Target, a GIY-YIG nuclease family protein from Archaea, shown in full or as one domain: MKGSYLLMLILEDDTNMRIGKLGNFSFNNGYYCYTGSALSGLKPRLERHIKKHKKNRWHIDYFRENATIYGSFTFISEERLECKINDIVAVLADCQPVRGFGSSDCSCFSHLNYFLHNPLKKLTQSLRRFSRESNFTLRFERFIE
Starting binder, a minibinder of 63 residues: MTEEEIARLSPHERKIYFLYELAAESRASGLNPRIRITFYPDGSVILRIDFPDGFTEIYRIRR

Co-folded model of the target and the binder:
Amino acid sequence: MKGSYLLMLILEDDTNMRIGKLGNFSFNNGYYCYTGSALSGLKPRLERHIKKHKKNRWHIDYFRENATIYGSFTFISEERLECKINDIVAVLADCQPVRGFGSSDCSCFSHLNYFLHNPLKKLTQSLRRFSRESNFTLRFERFIE
Amino acid sequence: MTEEEIARLSPHERKIYFLYELAAESRASGLNPRIRITFYPDGSVILRIDFPDGFTEIYRIRR
């Protein structure tokens, strides 16, 4: 299945990281959301993000090394929804700490969004409304650890 | 379940209890979801909640 996705991550401690060629950044502990697309397939892309032991290819891979994925939304559609999804997420976010993070194919400032508090309820409400308006399939998955 | 009964559960059993709590919350939501819990031979457990508006929640426990 093709589509877009939203990764839900927790950074438990304030952490300094190098993000590929973008440079070094200080990240506050808290909740992060990363918006991406998997035009070659949602399942293999999400399975790759869950693995920690891999060769880093995208900005999110560097961030993932220090953060825990606790869930993901998938947006099953042939339509390119990534930028629209990120716009919704950004309205709710507290900030976007890294300019140009994962945003190569749109005018978005960043596809990494920071939240001081767990955004899951607010995001779920907004994304379900968007799904009804745009006629795509929305799923949420979480691993209980 | 009482707090004492919960404290006696293994880590795996506590995760399953948590899935049943999520299912109960969904039933009580008033949204009339379809709820399934599936136990797999490898020890994994999946809770699937399908809402009438087409939204699906999936919760997974690994062994």

The site is an exposed strand of the target, Leu138 to Phe143, running into a loop at Ile144 and Glu145. Beside it lie Phe73 and a helical face carrying Thr124, Arg128 and Arg132. In the starting model, the binder's third strand pairs with the target strand through backbone hydrogen bonds from Thr56, Ile58 and Arg60, while its second helix reaches the Ile144 loop. The site mixes greasy patches with several positive charges. Every structure and every outcome below is computed by a model; no assay has measured any of them.

Design 1 makes the substitution K15I in helix 2 of the starting binder, trading a long charged side chain for a greasy one. Does computed binding go up or down?
Result: It goes down, and the starting binder remains the current lead. Lys15 packs against the target's Ile144 and Glu145; Ile15 has no steady target contact. Losing a positive charge beside Glu145 may contribute, though contacts elsewhere in the interface also shift.

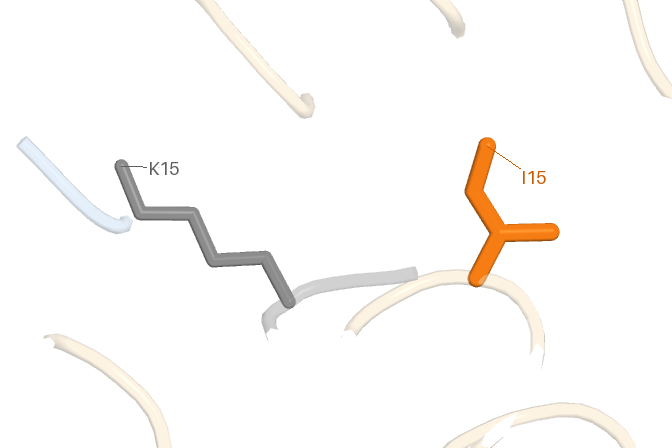
Close-up of K15I, old side chain gray and new one orange, with no target residue (these would be blue) near enough to be drawn. In every panel, a dashed line is a polar contact in that particular model; a bond that most other predictions lack is treated as absent in the text.

Design 2 turns to strand 3 with R60N, which swaps a long positive side chain for a short neutral one. How does it compare with the current lead?
Result: It underperforms in silico, so Arg60 stays. Arg60 forms a salt bridge with the target's Glu141 and packs on Glu141 and Phe143. Asn60 keeps the backbone hydrogen bonds to Arg142 and Ile144 and the Phe143 contact, but loses Glu141, probably because it is short and uncharged.

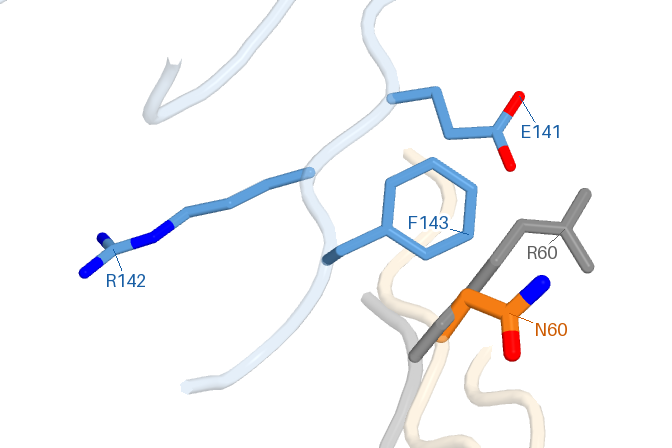
Close-up of R60N with the target's Glu141, Arg142 and Phe143.

Design 3 makes R48K in strand 2, exchanging one positive side chain for another. What happens to the prediction?
Result: Almost nothing: it performs on a par with the current lead, which is kept. Arg48 sits near the target's Arg139, a meeting of like charges, while Lys48 has no steady target contact. The charge is unchanged, which may be why the prediction hardly moves.

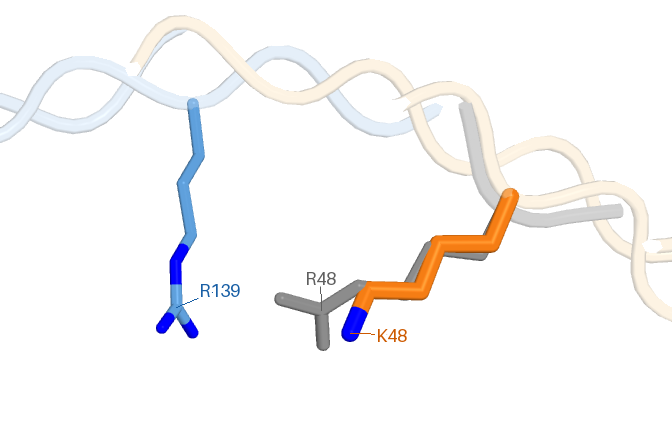
Close-up of R48K with the target's Arg139.

Design 4 places F55L in strand 3, replacing an aromatic ring with a smaller greasy side chain. Up or down?
Result: Computed binding goes down, and Phe55 is retained. Phe55 touches the target's Phe73, Thr124, Arg128, Leu138, Arg139 and Phe140; Leu55 keeps only Arg128 and Leu138. The likely reason is that leucine is too small to cover the same surface.

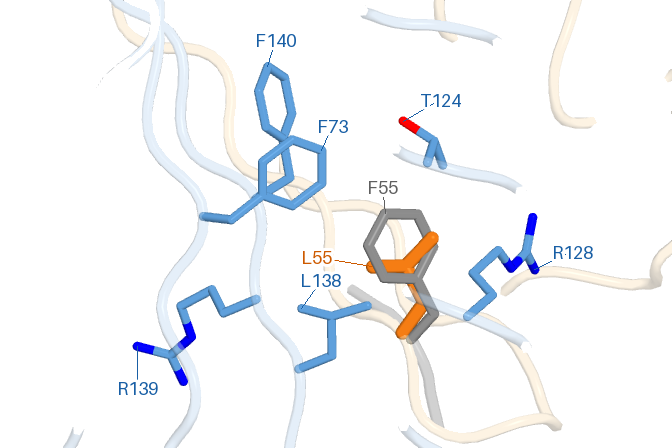
Close-up of F55L with the target's Phe73, Thr124, Arg128, Leu138, Arg139 and Phe140.

Design 5 returns to that position with F55T, a small, polar side chain. How does this one fare?
Result: It underperforms the current lead by a wide margin, and Phe55 stays. The model cannot settle on a placement for the binder, so no new contacts can be read with trust. Threonine offers neither the ring nor the bulk that spans this patch, a plausible cause.

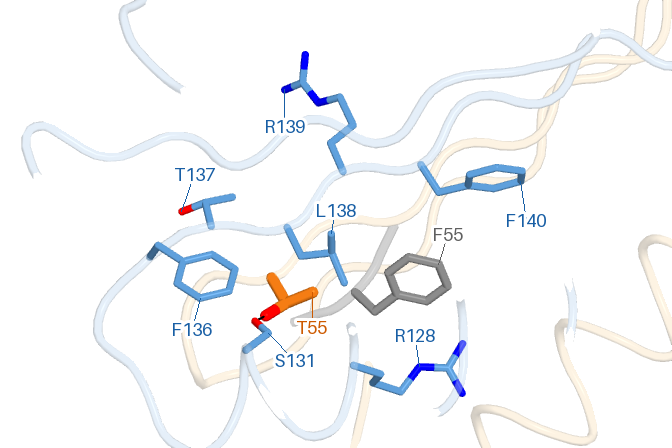
Close-up of F55T with the target's Arg128, Ser131, Phe136, Thr137, Leu138, Arg139 and Phe140.

Design 6 makes I61W near the end of strand 3, putting a large aromatic in place of isoleucine. Does the extra size change the prediction?
Result: Yes, far for the worse; Ile61 is kept. Both side chains pack on the target's Ile144, so the direct contact survives. Elsewhere the binder's Asp53 gains contact with Arg132 and its Phe55 loses Arg139. Those shifts are too small to explain so large a drop, though tryptophan's bulk may be poorly tolerated.

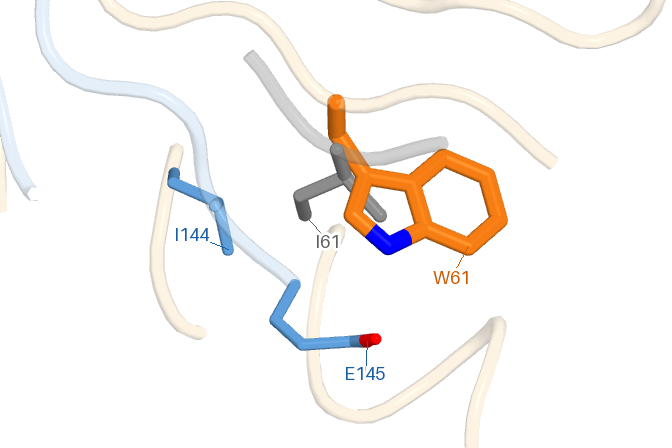
Close-up of I61W with the target's Ile144 and Glu145.

Design 7 tries I61F, a smaller aromatic than tryptophan at the same place. Where does it land against the current lead?
Result: Far below it in silico, leaving Ile61 in place. Phe61 still packs on the target's Ile144, but the binder's Lys15 no longer does, and Phe55 loses Arg139. An aromatic ring may simply be too bulky here.

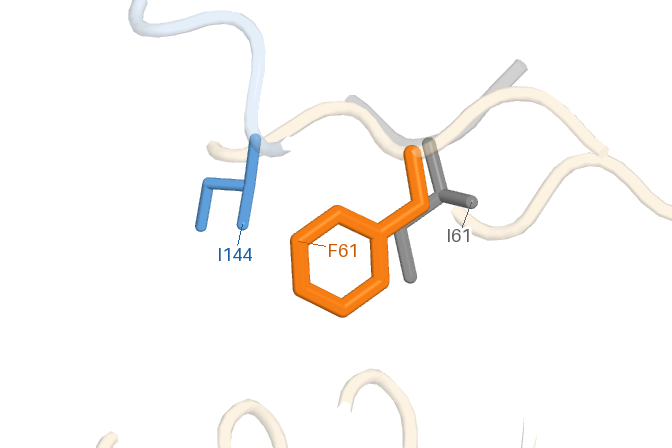
Close-up of I61F with the target's Ile144.

Design 8 makes I58R in the middle of strand 3, introducing a long positive side chain. Is computed binding higher or lower?
Result: Lower, so the lead keeps Ile58. The backbone hydrogen bonds to the target's Phe140 and Arg142 persist, but packing on Glu141 is lost and the new charge lies close to Arg139. Repulsion between like charges is a reasonable suspect, and new contacts from the binder's Phe51 and Asp53 do not make up for it.

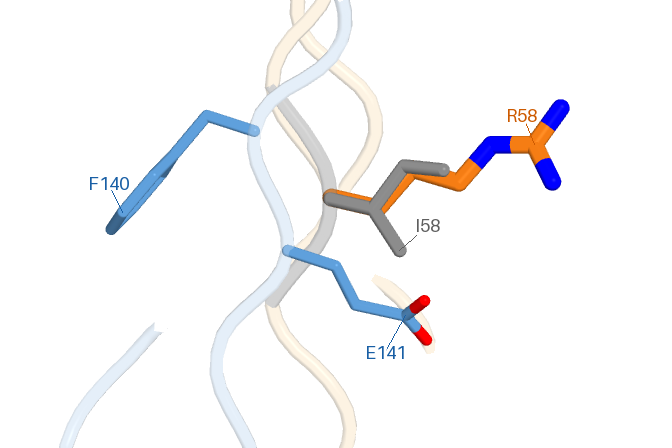
Close-up of I58R with the target's Phe140 and Glu141.

Design 9 replaces the glycine at the start of strand 3, G54L, adding a greasy side chain where there was none. What does the model make of it?
Result: It underperforms by a wide margin, and Gly54 is retained. Gly54 only grazes the target's Leu138, yet with Leu54 the model finds no placement it trusts. There may be no room for a side chain at this point.

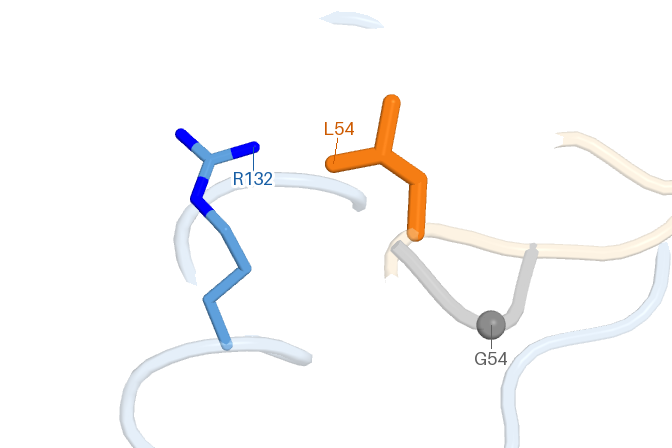
Close-up of G54L with the target's Arg132.

Design 10 makes E57D in strand 3, keeping the negative charge but shortening the side chain. Does so mild a substitution matter?
Result: In the prediction it matters greatly: computed binding falls far below the current lead, which keeps Glu57. Glu57 makes only slight contact with the target's Phe140, and Asp57 comes without a dependable placement. The contacts do not explain the size of this fall.

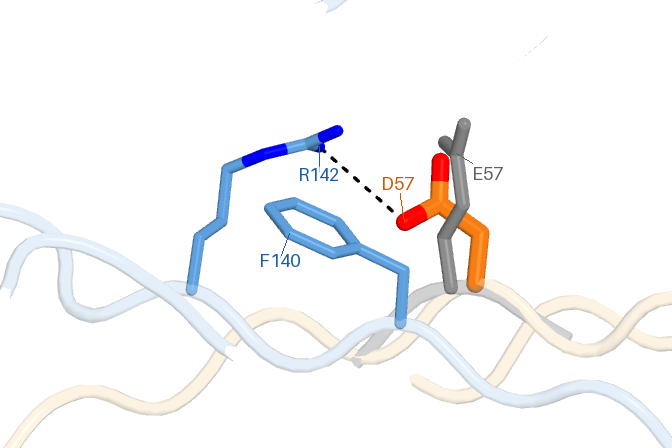
Close-up of E57D with the target's Phe140 and Arg142.

Design 11 makes T56Y, setting a large aromatic on strand 3 in place of a small polar residue. Better or worse?
Result: Worse in silico, and Thr56 stays. The backbone of Thr56 hydrogen-bonds with the target's Leu138 and Phe140; Tyr56 keeps only the Phe140 bond while its side chain gains packing on Arg139. The bulkier residue may disturb the strand pairing.

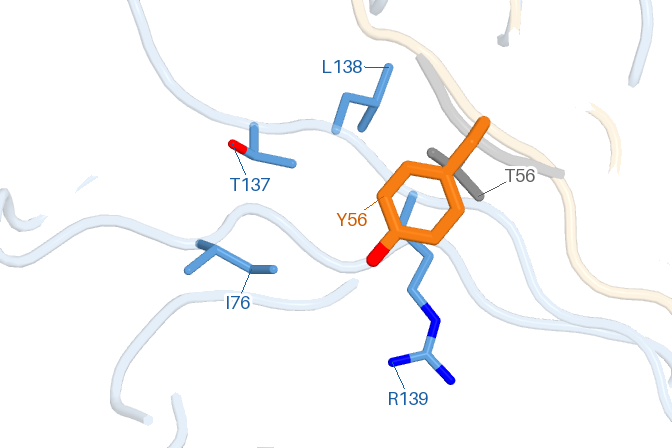
Close-up of T56Y with the target's Ile76, Thr137, Leu138 and Arg139.

Design 12 makes Y59V in strand 3, trimming an aromatic to a small greasy side chain. How does it measure up?
Result: It neither gains nor loses noticeably, so the current lead keeps Tyr59. Val59 gives up the target's Phe140 but still packs on Arg142 and Ile144. Elsewhere, the binder's Leu22 and Glu57 gain contacts with Arg142 while Phe55 and Arg60 lose some, a mixture that may balance out.

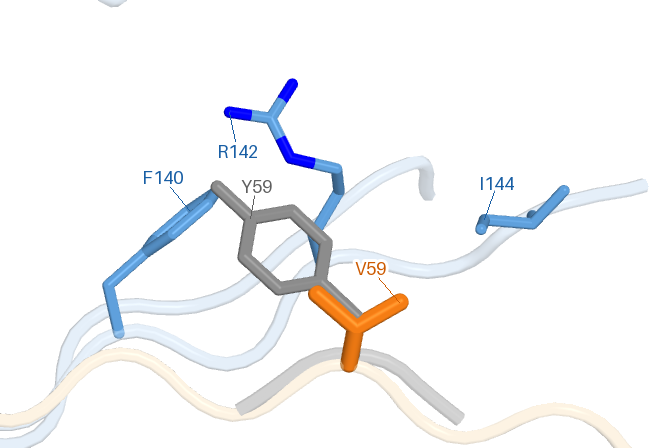
Close-up of Y59V with the target's Phe140, Arg142 and Ile144.

Design 13 puts a positive charge at the same position, Y59R. What is the outcome?
Result: Computed binding goes down sharply, and Tyr59 remains. Arg59 still packs on the target's Arg142 and Ile144 but loses Phe140, and its charge now sits close to that of Arg142. Like-charge repulsion probably hurts, and the binder's Phe18 and Phe55 also lose contacts.

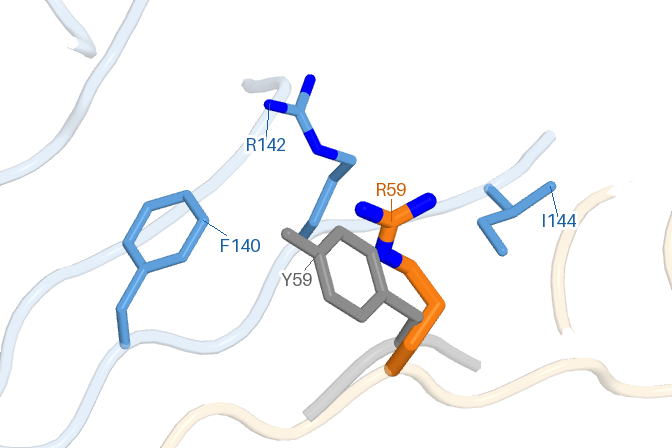
Close-up of Y59R with the target's Phe140, Arg142 and Ile144.

Design 14 makes F55Y, which keeps the ring and adds a polar hydroxyl. Which way does the prediction move?
Result: Up: this design outperforms in silico and becomes the current lead, so Tyr55 is carried forward. It packs on the target's Thr124, Arg128, Leu138 and Phe140 but gives up Phe73 and Arg139. Fewer contacts do not explain a gain; the hydroxyl may suit this partly polar surface.

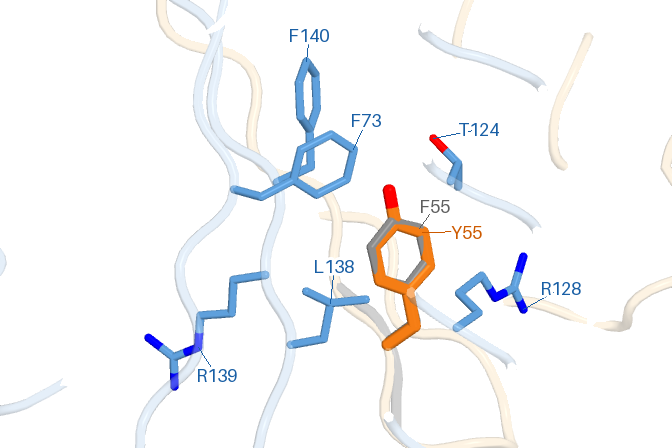
Close-up of F55Y with the target's Phe73, Thr124, Arg128, Leu138, Arg139 and Phe140.

Design 15, built on the Tyr55 lead, makes I61L, a greasy side chain of equal size but different branching. Does it hold level?
Result: No, it underperforms in silico, and Ile61 stays. Leu61 still packs on the target's Ile144, and the binder's Lys15 side chain even gains a hydrogen bond to the backbone of Glu145. The contacts give no reason for the loss.

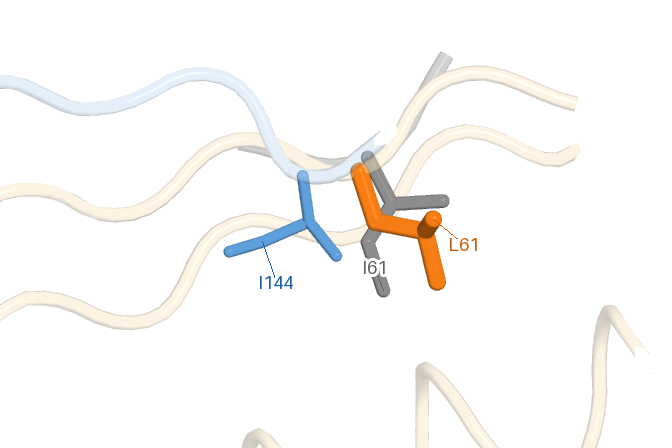
Close-up of I61L with the target's Ile144.

Design 16 makes E3D in helix 1, shortening a negative side chain. What changes?
Result: Nothing of note; it matches the current lead, which keeps Glu3. Neither Glu3 nor Asp3 has a steady contact with the target, which fits the flat outcome.

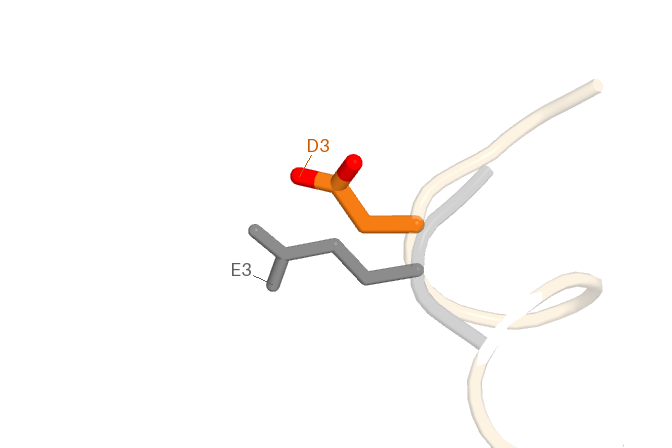
Close-up of E3D, with no target residue near enough to be drawn.

Design 17 makes L31E in a loop, exchanging a greasy side chain for a negative one. Does computed binding rise or fall?
Result: It rises, and the current lead now carries both Tyr55 and Glu31. Leu31 makes only marginal contact with the target's Arg128, whereas Glu31 forms a salt bridge with it. Opposite charges meeting is the likely reason.

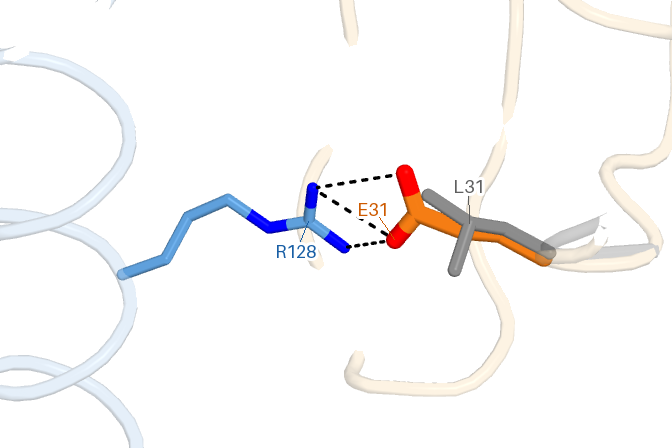
Close-up of L31E with the target's Arg128.

Design 18 revisits position 60 with R60Y, a neutral aromatic in place of the positive side chain. How does it compare?
Result: It comes out about even, so Arg60 is kept. Tyr60 exchanges the salt bridge with the target's Glu141 for a hydrogen bond, and packs on both Glu141 and Phe143. The backbone bonds persist. A large side chain that can still engage Glu141 seems to be enough, even though the binder's Ile58 loses its own contact there.

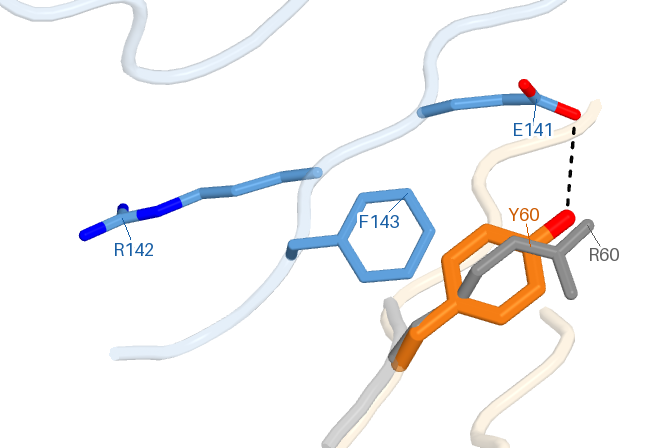
Close-up of R60Y with the target's Glu141, Arg142 and Phe143.

Design 19 makes Y55W, enlarging the ring at position 55 of the current lead. Up or down?
Result: Far down, and Tyr55 stays. Trp55 touches everything Tyr55 does and adds the target's Phe73 and Arg139, while the binder's Phe51 and Glu57 lose their contacts with Arg128 and Phe140. Its greater bulk may push neighbors out of place.

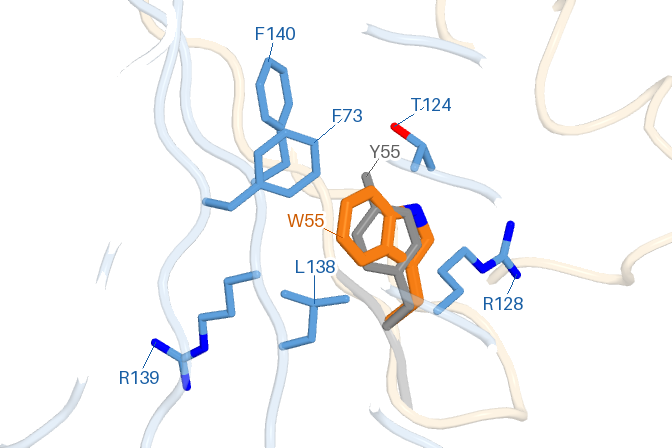
Close-up of Y55W with the target's Phe73, Thr124, Arg128, Leu138, Arg139 and Phe140.

The overall best is therefore the starting binder with F55Y + L31E, predicted to perform far better than the start: MTEEEIARLSPHERKIYFLYELAAESRASGENPRIRITFYPDGSVILRIDFPDGYTEIYRIRR

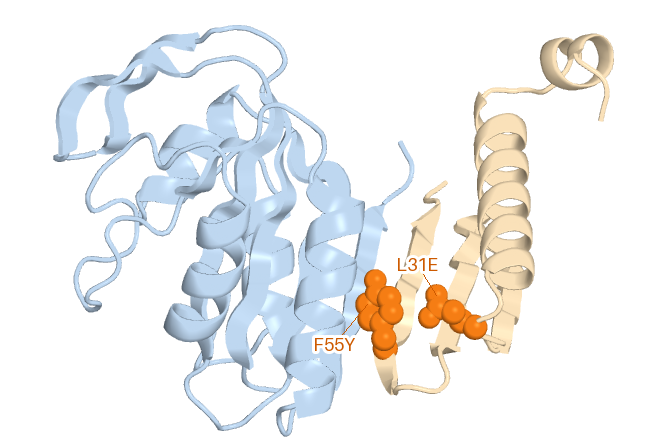
The whole final complex, target pale blue and binder pale orange, with the side chains that differ from the start as orange spheres.

What does this target want from a binder? The predictions favor a strand that pairs with Leu138 to Ile144 of the target, and they put most of the weight on binder strand 3. Position 55 wants an aromatic ring of middling size: tyrosine does best, phenylalanine follows, and leucine, threonine and tryptophan all lose ground. Position 61 favors isoleucine; leucine is worse and the large aromatics far worse, although all of them reach Ile144. Position 60 favors a side chain long enough to engage Glu141, whether arginine or tyrosine. Position 59 accepts tyrosine or valine but not arginine.

Charge deserves the same care. The target's Arg128 rewards a negative partner at position 31, and Asp53 of the binder, never varied here, is modelled in salt bridges with Arg128 and Arg132. New positive charges near Arg139 or Arg142 go with weaker predictions, while lysine at position 15, beside Glu145, is favored over isoleucine. Gly54, Thr56 and Glu57 are best left alone on this evidence, though each rests on a single substitution and the reason for Glu57 is unclear. Positions 3 and 48 tolerate the one conservative swap tried at each. The broader lesson is that more contacts do not guarantee a better prediction: fit and charge seem to count as well.